The binder covers a two-part surface on its target, a LysR family transcriptional regulator from Pseudomonas. One part is an extended, largely hydrophobic strand with an exposed backbone edge. The other is a helical face where leucine and valine side chains sit among several arginines and a glutamate.

Target sequence: MKDLDDLAAFAVLHDLGSFTRAAERLGCSKGQLSKRIGVLEQKLGVTLLHRTTRRLSLTAAGAALLPEAQALLVQAERARQAVARLQERAEGRVRVTLPVSLGG

The starting design is an 84-residue minibinder: SNMLSIVISKSADGKFAVIELRLSVDGRLVRFFRSDIPLSKKGEVTERTIRRHIREAARKIRVPITERNLRIFVAAVADYVANN

Predicted structure:
């Protein structure tokens, strides 16, 4: 299951655009996050990120992987949602839902 | 049907109002983004700060947010913070 965690970390890193912010979100150090991405790259036999001084940018392999990693995060959240409707509201969360138009 | 939801909670340490903006299409989640809104030592936050975080989340999930829907979500977060 470590591969699933590393794919998720890759998507989180891209979504936040910052090793520091992503590491904070994931509860690890920046160095630990960098190592996890490197292990993923080694396992896949490709480089996923070009690391510049100011911005992360995706390699072609990273761009190909990203939508799959993002879909993994969404599917994991769908799984949590399926269970959450069986749970008590004792945790104090509030949800507000509104219809929207996406331009169609 | 396209539905936009905000889920509001408090972080375990009480230092953040946690919001998650979710886009669902035909009843299935498509995109979401979590934003942690820092609270003051008294557990307070301005509506301007809440609005900024909601707008950022909407941009991240690529959903245009109307001023009306923004006001509804801001009010919901402000009410949550005031009562929790």
């Amino acid at each position: 299951m470590k591969d699933l965690d590393d794919l998720a970390a890759f998507a989180v890193l891209h979504d936040l655009g910052s090793f520091t912010r992503a590491a904070e979100r994931l509860g690890c150090s920046k160095g630990q996050l960098s190592k996890r991405i490197g292990v993923l790259e080694q396992k896949l036999g490709v480089t996923l990120l070009h690391r510049t001084t100011r911005r992360l940018s995706l390699t072609a392999a990273g761009a190909a992987l990203l939508p799959e990693a993002q879909a993994l995060l969404v599917q994991a959240e769908r799984a949590r949602q399926a269970v959450a409707r069986l749970q008590e509201r004792a945790e104090g969360r509030v949800r507000v839902t509104l219809p929207v138009s996406l331009g169609g | 049907s396209n539905m936009l939801s905000i889920v509001i909670s408090k972080s375990a340490d009480g230092k953040f109002a946690v919001i998650e903006l979710r886009l669902s299409v035909d009843g299935r989640l498509v995109r979401f983004f979590r934003s942690d809104i820092p609270l003051s030592k008294k557990g307070e936050v301005t509506e301007r700060t809440i609005r900024r975080h909601i707008r950022e989340a909407a941009r991240k999930i690529r959903v245009p947010i109307t001023e009306r829907n923004l006001r509804i979500f801001v009010a919901a977060v402000a009410d949550y913070v005031a009562n929790n």

All structures and binding outcomes here are predictions from modelled interfaces, and none has been measured.

The binder's first strand pairs with the target's strand from Val94 to Val100, and its second helix rests against the same stretch. Its second and third strands face the target helix around Glu77 and reach across to Leu16 and Arg25. Every change is made in the binder, on the running best.

## Variant 1: positions 8 and 28

With p.Ile8Trp and p.Arg28Asp, the predicted affinity goes down. Binder Ile8, in the first strand, hydrogen-bonds through its backbone to target Val94 and also lies against it. Binder Arg28, in the third strand, rests on target Arg78 despite their shared charge. Aspartate looks a sensible partner for that arginine, while tryptophan may be too bulky for the strand pairing. The variant has no dependable modelled pose, however, and I cannot divide the blame between the changes.

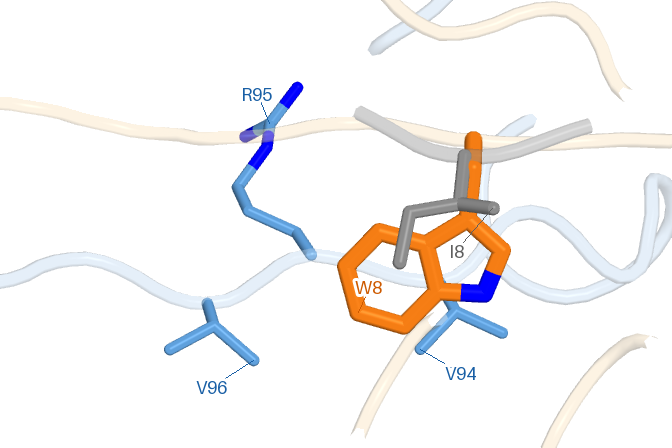
The p.Ile8Trp site by target Val94, Arg95 and Val96, with the old side chain gray, the new one orange and target residues blue. Here and below, any dashes link polar atoms that lie close in one sampled model; the text counts only contacts that most of the models share.

## Variant 2: positions 30, 32 and 66

The affinity of the variant carrying p.Val30Ile, p.Phe32Arg and p.Thr66Ser is estimated to be close to that of the running best. In the binder's third strand, Val30 only grazes target Val74 and Arg78, whereas Phe32 sits on Leu73, Val74 and Glu77. Binder Thr66, in a loop, has no lasting contact. Exchanging an aromatic ring for a charge is drastic, but the placement of this variant is uncertain, so the tie is weak evidence that arginine fits. The starting design stays.

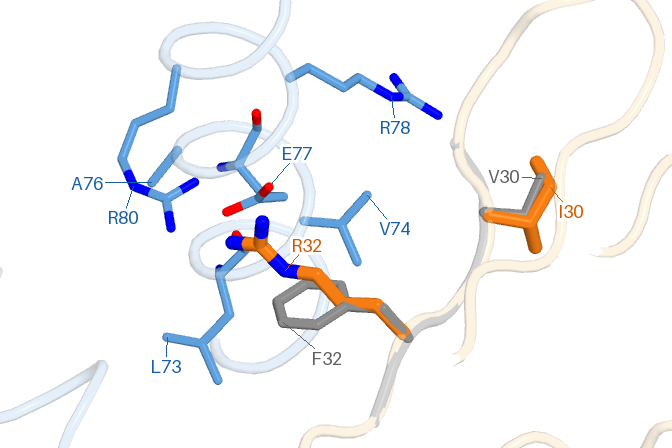
The p.Phe32Arg and p.Val30Ile sites, laid onto the earlier design's pose, near target Leu73, Val74, Glu77 and Arg78.

## Variant 3: positions 28 and 73

With p.Arg28Glu and p.Phe73His, the binder is expected to bind less tightly. Binder Phe73 projects from the second helix onto target Val96 and Leu98, a greasy patch that probably suits the smaller, polar histidine less well. No reliable pose emerges to check this. An acid at binder position 28 has now appeared in two losing variants, each time with another change, so its own effect is unresolved.

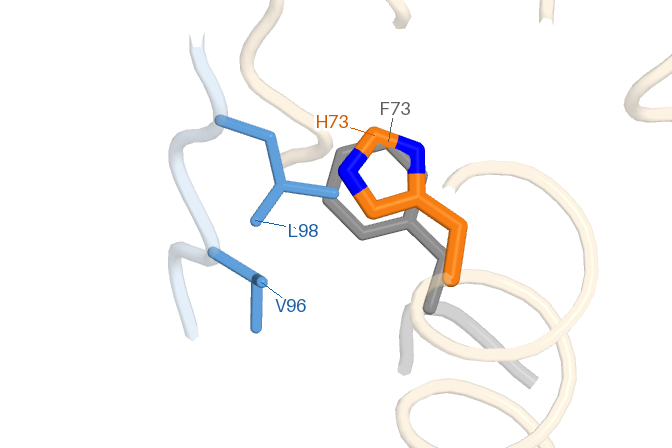
The p.Phe73His site with target Val96 and Leu98.

## Variant 4: position 8

The predicted effect of p.Ile8Glu on affinity is detrimental. The model cannot settle on a pose, but this time the change stands alone. Glutamate could in principle keep the backbone bond to target Val94, though it puts a charge where isoleucine offered a nonpolar surface. Taking this with the tryptophan variant, I infer that the site prefers a compact, hydrophobic residue, and isoleucine's branched side chain also favors strand geometry.

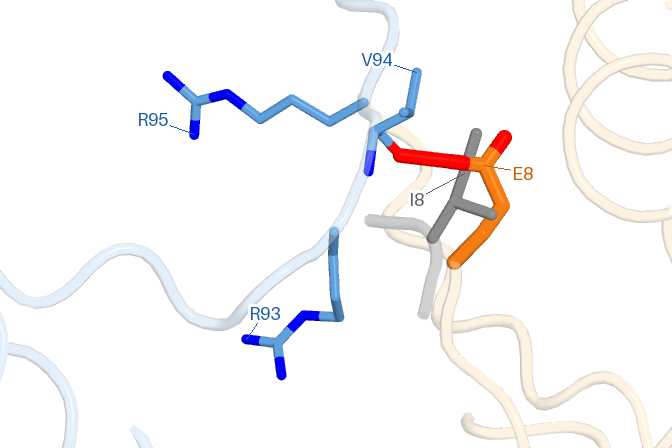
The p.Ile8Glu site with target Arg93, Val94 and Arg95.

## Variant 5: position 30

In the model, p.Val30Met makes the binder neither more nor less potent at binding the target. Methionine skims target Val74 and Arg78 just as valine did, so its extra length finds little to hold at this edge of the interface. Binder Val7 picks up a contact with target Arg93, to no evident benefit. The starting design remains the running best.

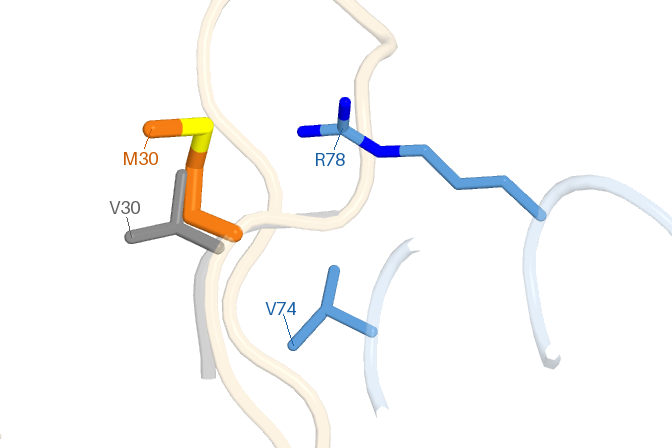
The p.Val30Met site with target Val74 and Arg78.

## Variant 6: positions 22 and 63

As I read the prediction, p.Arg22His with p.Val63Asn is a gain for binding. Binder Arg22, in the second strand, formed a salt bridge with target Glu77 but also sat near the positive charges of Arg80, Arg93 and Arg95. Histidine lies against Glu77 and hydrogen-bonds to Gln81, and being mostly neutral, it plausibly relieves that repulsion.

In the loop, binder Asn63 touches target Val100 where valine touched Leu102, and binder Asn69 gains a hydrogen bond to the backbone of target Pro99. Some packing on Leu102 and Val100 is lost elsewhere. Either change could account for the gain, and both are carried forward.

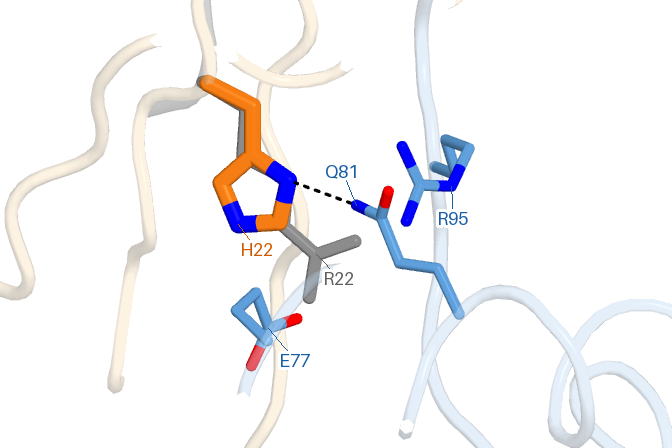
The p.Arg22His site with target Glu77, Gln81 and Arg95.

## Variant 7: position 6

For p.Ile6Leu, the predicted affinity stays flat. Leucine keeps the first strand's backbone hydrogen bond to target Val96 but gives up isoleucine's packing against it, while binder Leu4 regains contact with target Val100. The backbone pairing seems to matter more here than the choice between these isomers. The change is not kept.

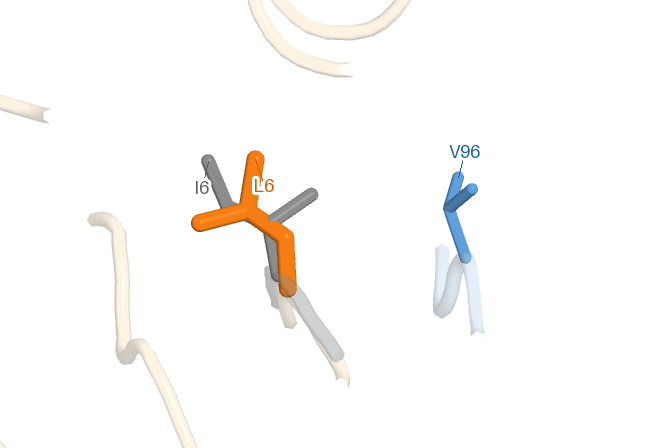
The p.Ile6Leu site with target Val96.

## Variant 8: position 20

The p.Glu20Tyr variant's affinity is estimated to exceed that of the running best. Binder Glu20, in the second strand, held its negative charge close to target Glu77. Tyrosine removes that conflict and lays a ring against the same residue, and both effects probably help. Neighboring binder His22 moves its hydrogen bond from target Gln81 to Glu77 while still resting on Gln81. This becomes the running best.

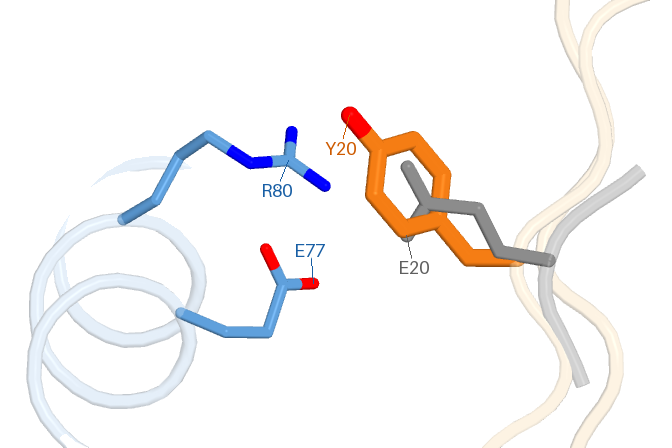
The p.Glu20Tyr site with target Glu77 and Arg80.

## Variant 9: position 22

With p.His22Trp, weaker binding is expected. Tryptophan leans on target Gln81 and Arg95 but loses histidine's hydrogen bond to Glu77. A bigger ring apparently cannot replace a well-placed polar contact, so His22 stays.

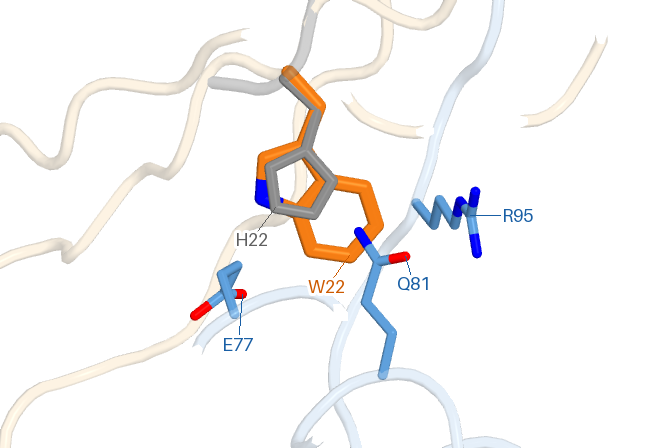
The p.His22Trp site with target Glu77, Gln81 and Arg95.

## Variant 10: positions 20 and 36

The modelled effect of p.Tyr20Asn together with p.Asp36Trp is unfavorable. Binder Asn20 hydrogen-bonds to target Glu77 but lacks the ring that covered it. In the third strand, binder Asp36 had a salt bridge with target Arg25, which tryptophan replaces with simple packing.

Binder Arg34 also shifts away from target Arg25 to form a salt bridge with Glu77, close to the positive Arg80, and binder Phe33 loses touch with target Asp15. The missing ring and the missing Asp36 salt bridge are both plausible costs, and neither change is kept.

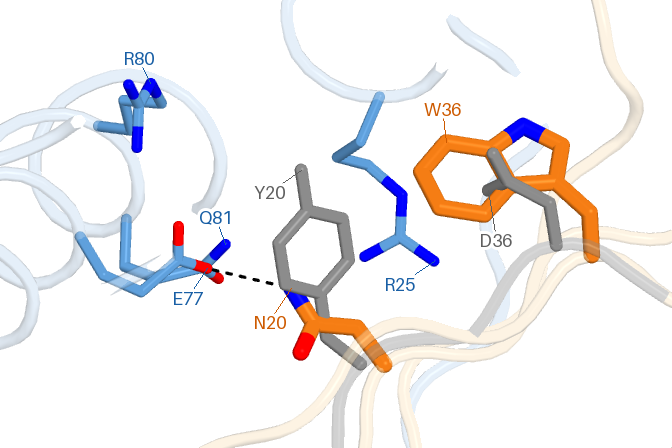
The p.Tyr20Asn and p.Asp36Trp sites with target Arg25, Glu77, Arg80 and Gln81.

## Variant 11: positions 22 and 32

Together, p.His22Gln and p.Phe32Lys are predicted to make the binder far less potent at binding the target. Binder Gln22 hydrogen-bonds to target Arg95, abandoning Glu77 and Gln81. Binder Lys32 finds no stable contact where phenylalanine covered target Leu73, Val74 and Glu77.

The whole pose shifts, and binder Ile6, Ser9 and Tyr20 lose their packing on target Val96, Arg93 and Glu77, respectively. I suspect that two neighboring supports on the target helix have gone at once, though their shares cannot be separated. The running best is unchanged.

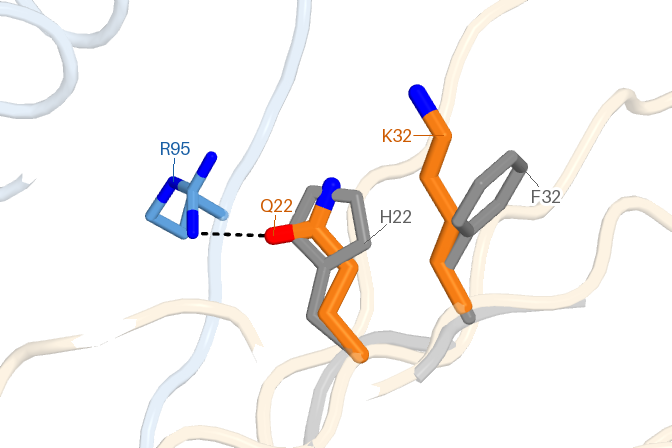
The p.His22Gln and p.Phe32Lys sites with target Arg95, the old binder laid onto the new pose.

## Variant 12: position 9

I read p.Ser9Glu as a predicted gain for binding. Binder Ser9, near the end of the first strand, lay against target Arg93. Glutamate only brushes Gly92 and Arg93, while binder Val7 now contacts Arg93. These contacts hardly explain the result, though attraction between the new acid and the nearby arginine is a reasonable guess. The change is carried forward.

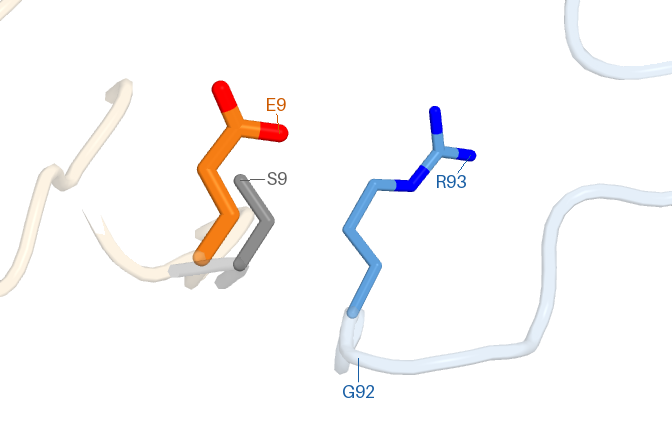
The p.Ser9Glu site with target Gly92 and Arg93.

## Variant 13: positions 6, 24 and 29

With p.Ile6Leu, p.Ser24Tyr and p.Leu29Met, the predicted affinity goes up. Binder Ser24, in the second strand, made no persistent contact, whereas the longer tyrosine reaches target Arg85 with a hydrogen bond. In the third strand, binder Met29 keeps leucine's contacts with target Val74, Glu77 and Arg78, including the backbone hydrogen bond to Arg78. Binder Leu6 again keeps the backbone bond to target Val96 and loses the packing.

Since p.Ile6Leu alone made little difference earlier, Tyr24 is my leading suspect, but no variant isolates it. All three changes enter the running best.

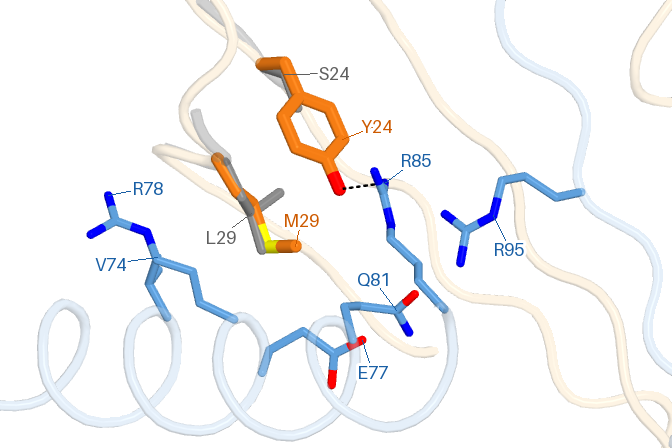
The p.Leu29Met and p.Ser24Tyr sites with target Val74, Glu77, Arg78 and Arg85.

## Variant 14: position 31

The p.Arg31Lys variant's affinity is estimated to be about that of the running best. Both side chains are long and positive, and from this spot in the third strand each makes only a glancing contact with target Val74. Arg31 stays.

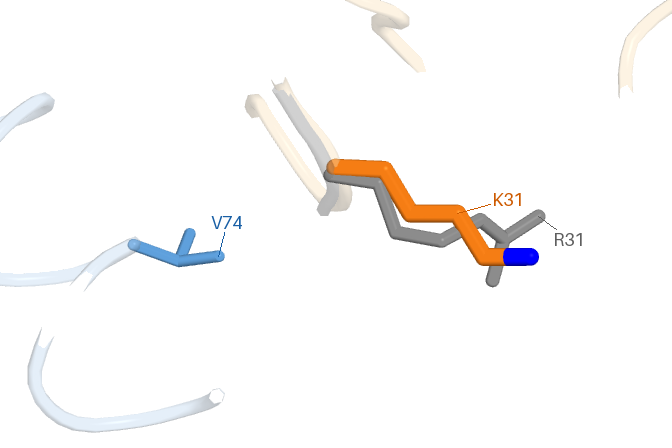
The p.Arg31Lys site with target Val74.

## Variant 15: position 32

With p.Phe32Ile, the binder is expected to bind much less tightly. Isoleucine still meets target Val74 and Glu77 but no longer reaches Leu73. Binder Tyr20 also comes off target Glu77 and Arg80, and binder Arg68 off Leu102.

Because this change stands alone, it shows that hydrophobicity is not enough here. I infer that the side chain needs the reach and flat face to cover the patch and support Tyr20. Arginine's long, flat-ended side chain might partly do so, which would fit its doubtful tie earlier. Phe32 stays.

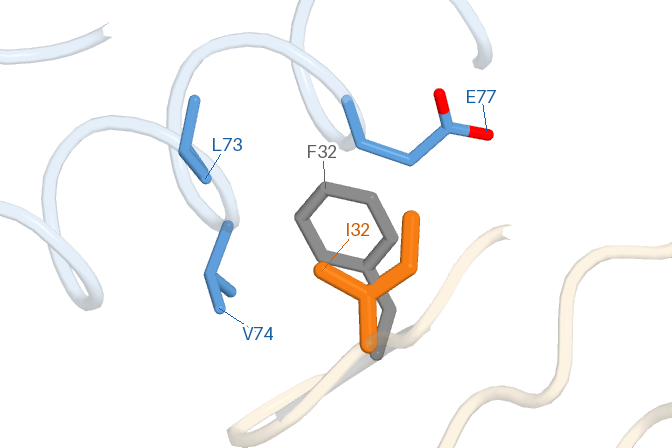
The p.Phe32Ile site with target Leu73, Val74 and Glu77.

## Variant 16: positions 32 and 35

The computed effect of p.Phe32Ile with p.Ser35Ala is strongly detrimental. Binder Ile32 again falls short of target Leu73, and binder Tyr20 again leaves Glu77 and Arg80. Binder position 35, in the third strand, scarcely meets target Arg25 as either serine or alanine. The isoleucine alone is enough to explain the loss, and the running best stands.

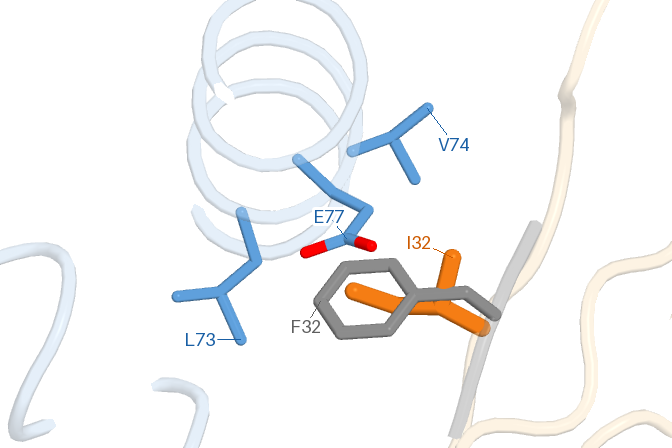
The p.Phe32Ile site in this variant, with target Leu73, Val74 and Glu77.

## What the target wants

The best design overall is variant 13: SNMLSLVIEKSADGKFAVIYLHLYVDGRMVRFFRSDIPLSKKGEVTERTIRRHIREAARKIRNPITERNLRIFVAAVADYVANN

It carries p.Ile6Leu, p.Ser9Glu, p.Glu20Tyr, p.Arg22His, p.Ser24Tyr, p.Leu29Met and p.Val63Asn. It is predicted to bind far better than the starting design, with a confidently modelled interface in which binder Glu9 forms a salt bridge with target Arg93.

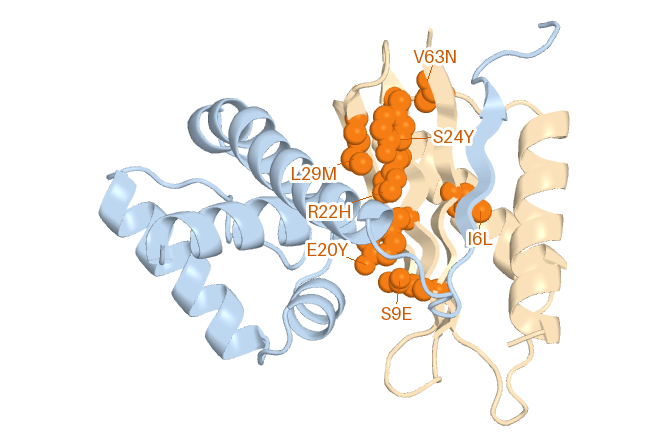
The whole final complex, target pale blue and binder pale orange, with side chains that differ from the start as orange spheres.

Along the target's strand, the predictions favor backbone pairing through binder positions 2, 4, 6 and 8, with a compact hydrophobe at 8 and an acid at 9 beside target Arg93. Binder Ile72, Phe73 and Tyr80 cover target Leu98, Val96 and Val94 with nonpolar surface, though none was tested alone.

On the helical face, they favor phenylalanine at binder position 32, spanning target Leu73, Val74 and Glu77. Around Glu77 they prefer an uncharged aromatic at binder position 20 and a small, hydrogen-bonding ring at 22. Binder Tyr24 reaching target Arg85 and binder Asp36 pairing with target Arg25 look useful on less direct evidence, while binder positions 6, 30 and 31 tolerate conservative swaps.

The predictions argue against an acid at binder position 8 or 20, tryptophan at 22, and probably a positive charge at 22 among the target's arginines. Above all, they argue against shortening Phe32, even to another hydrophobic residue.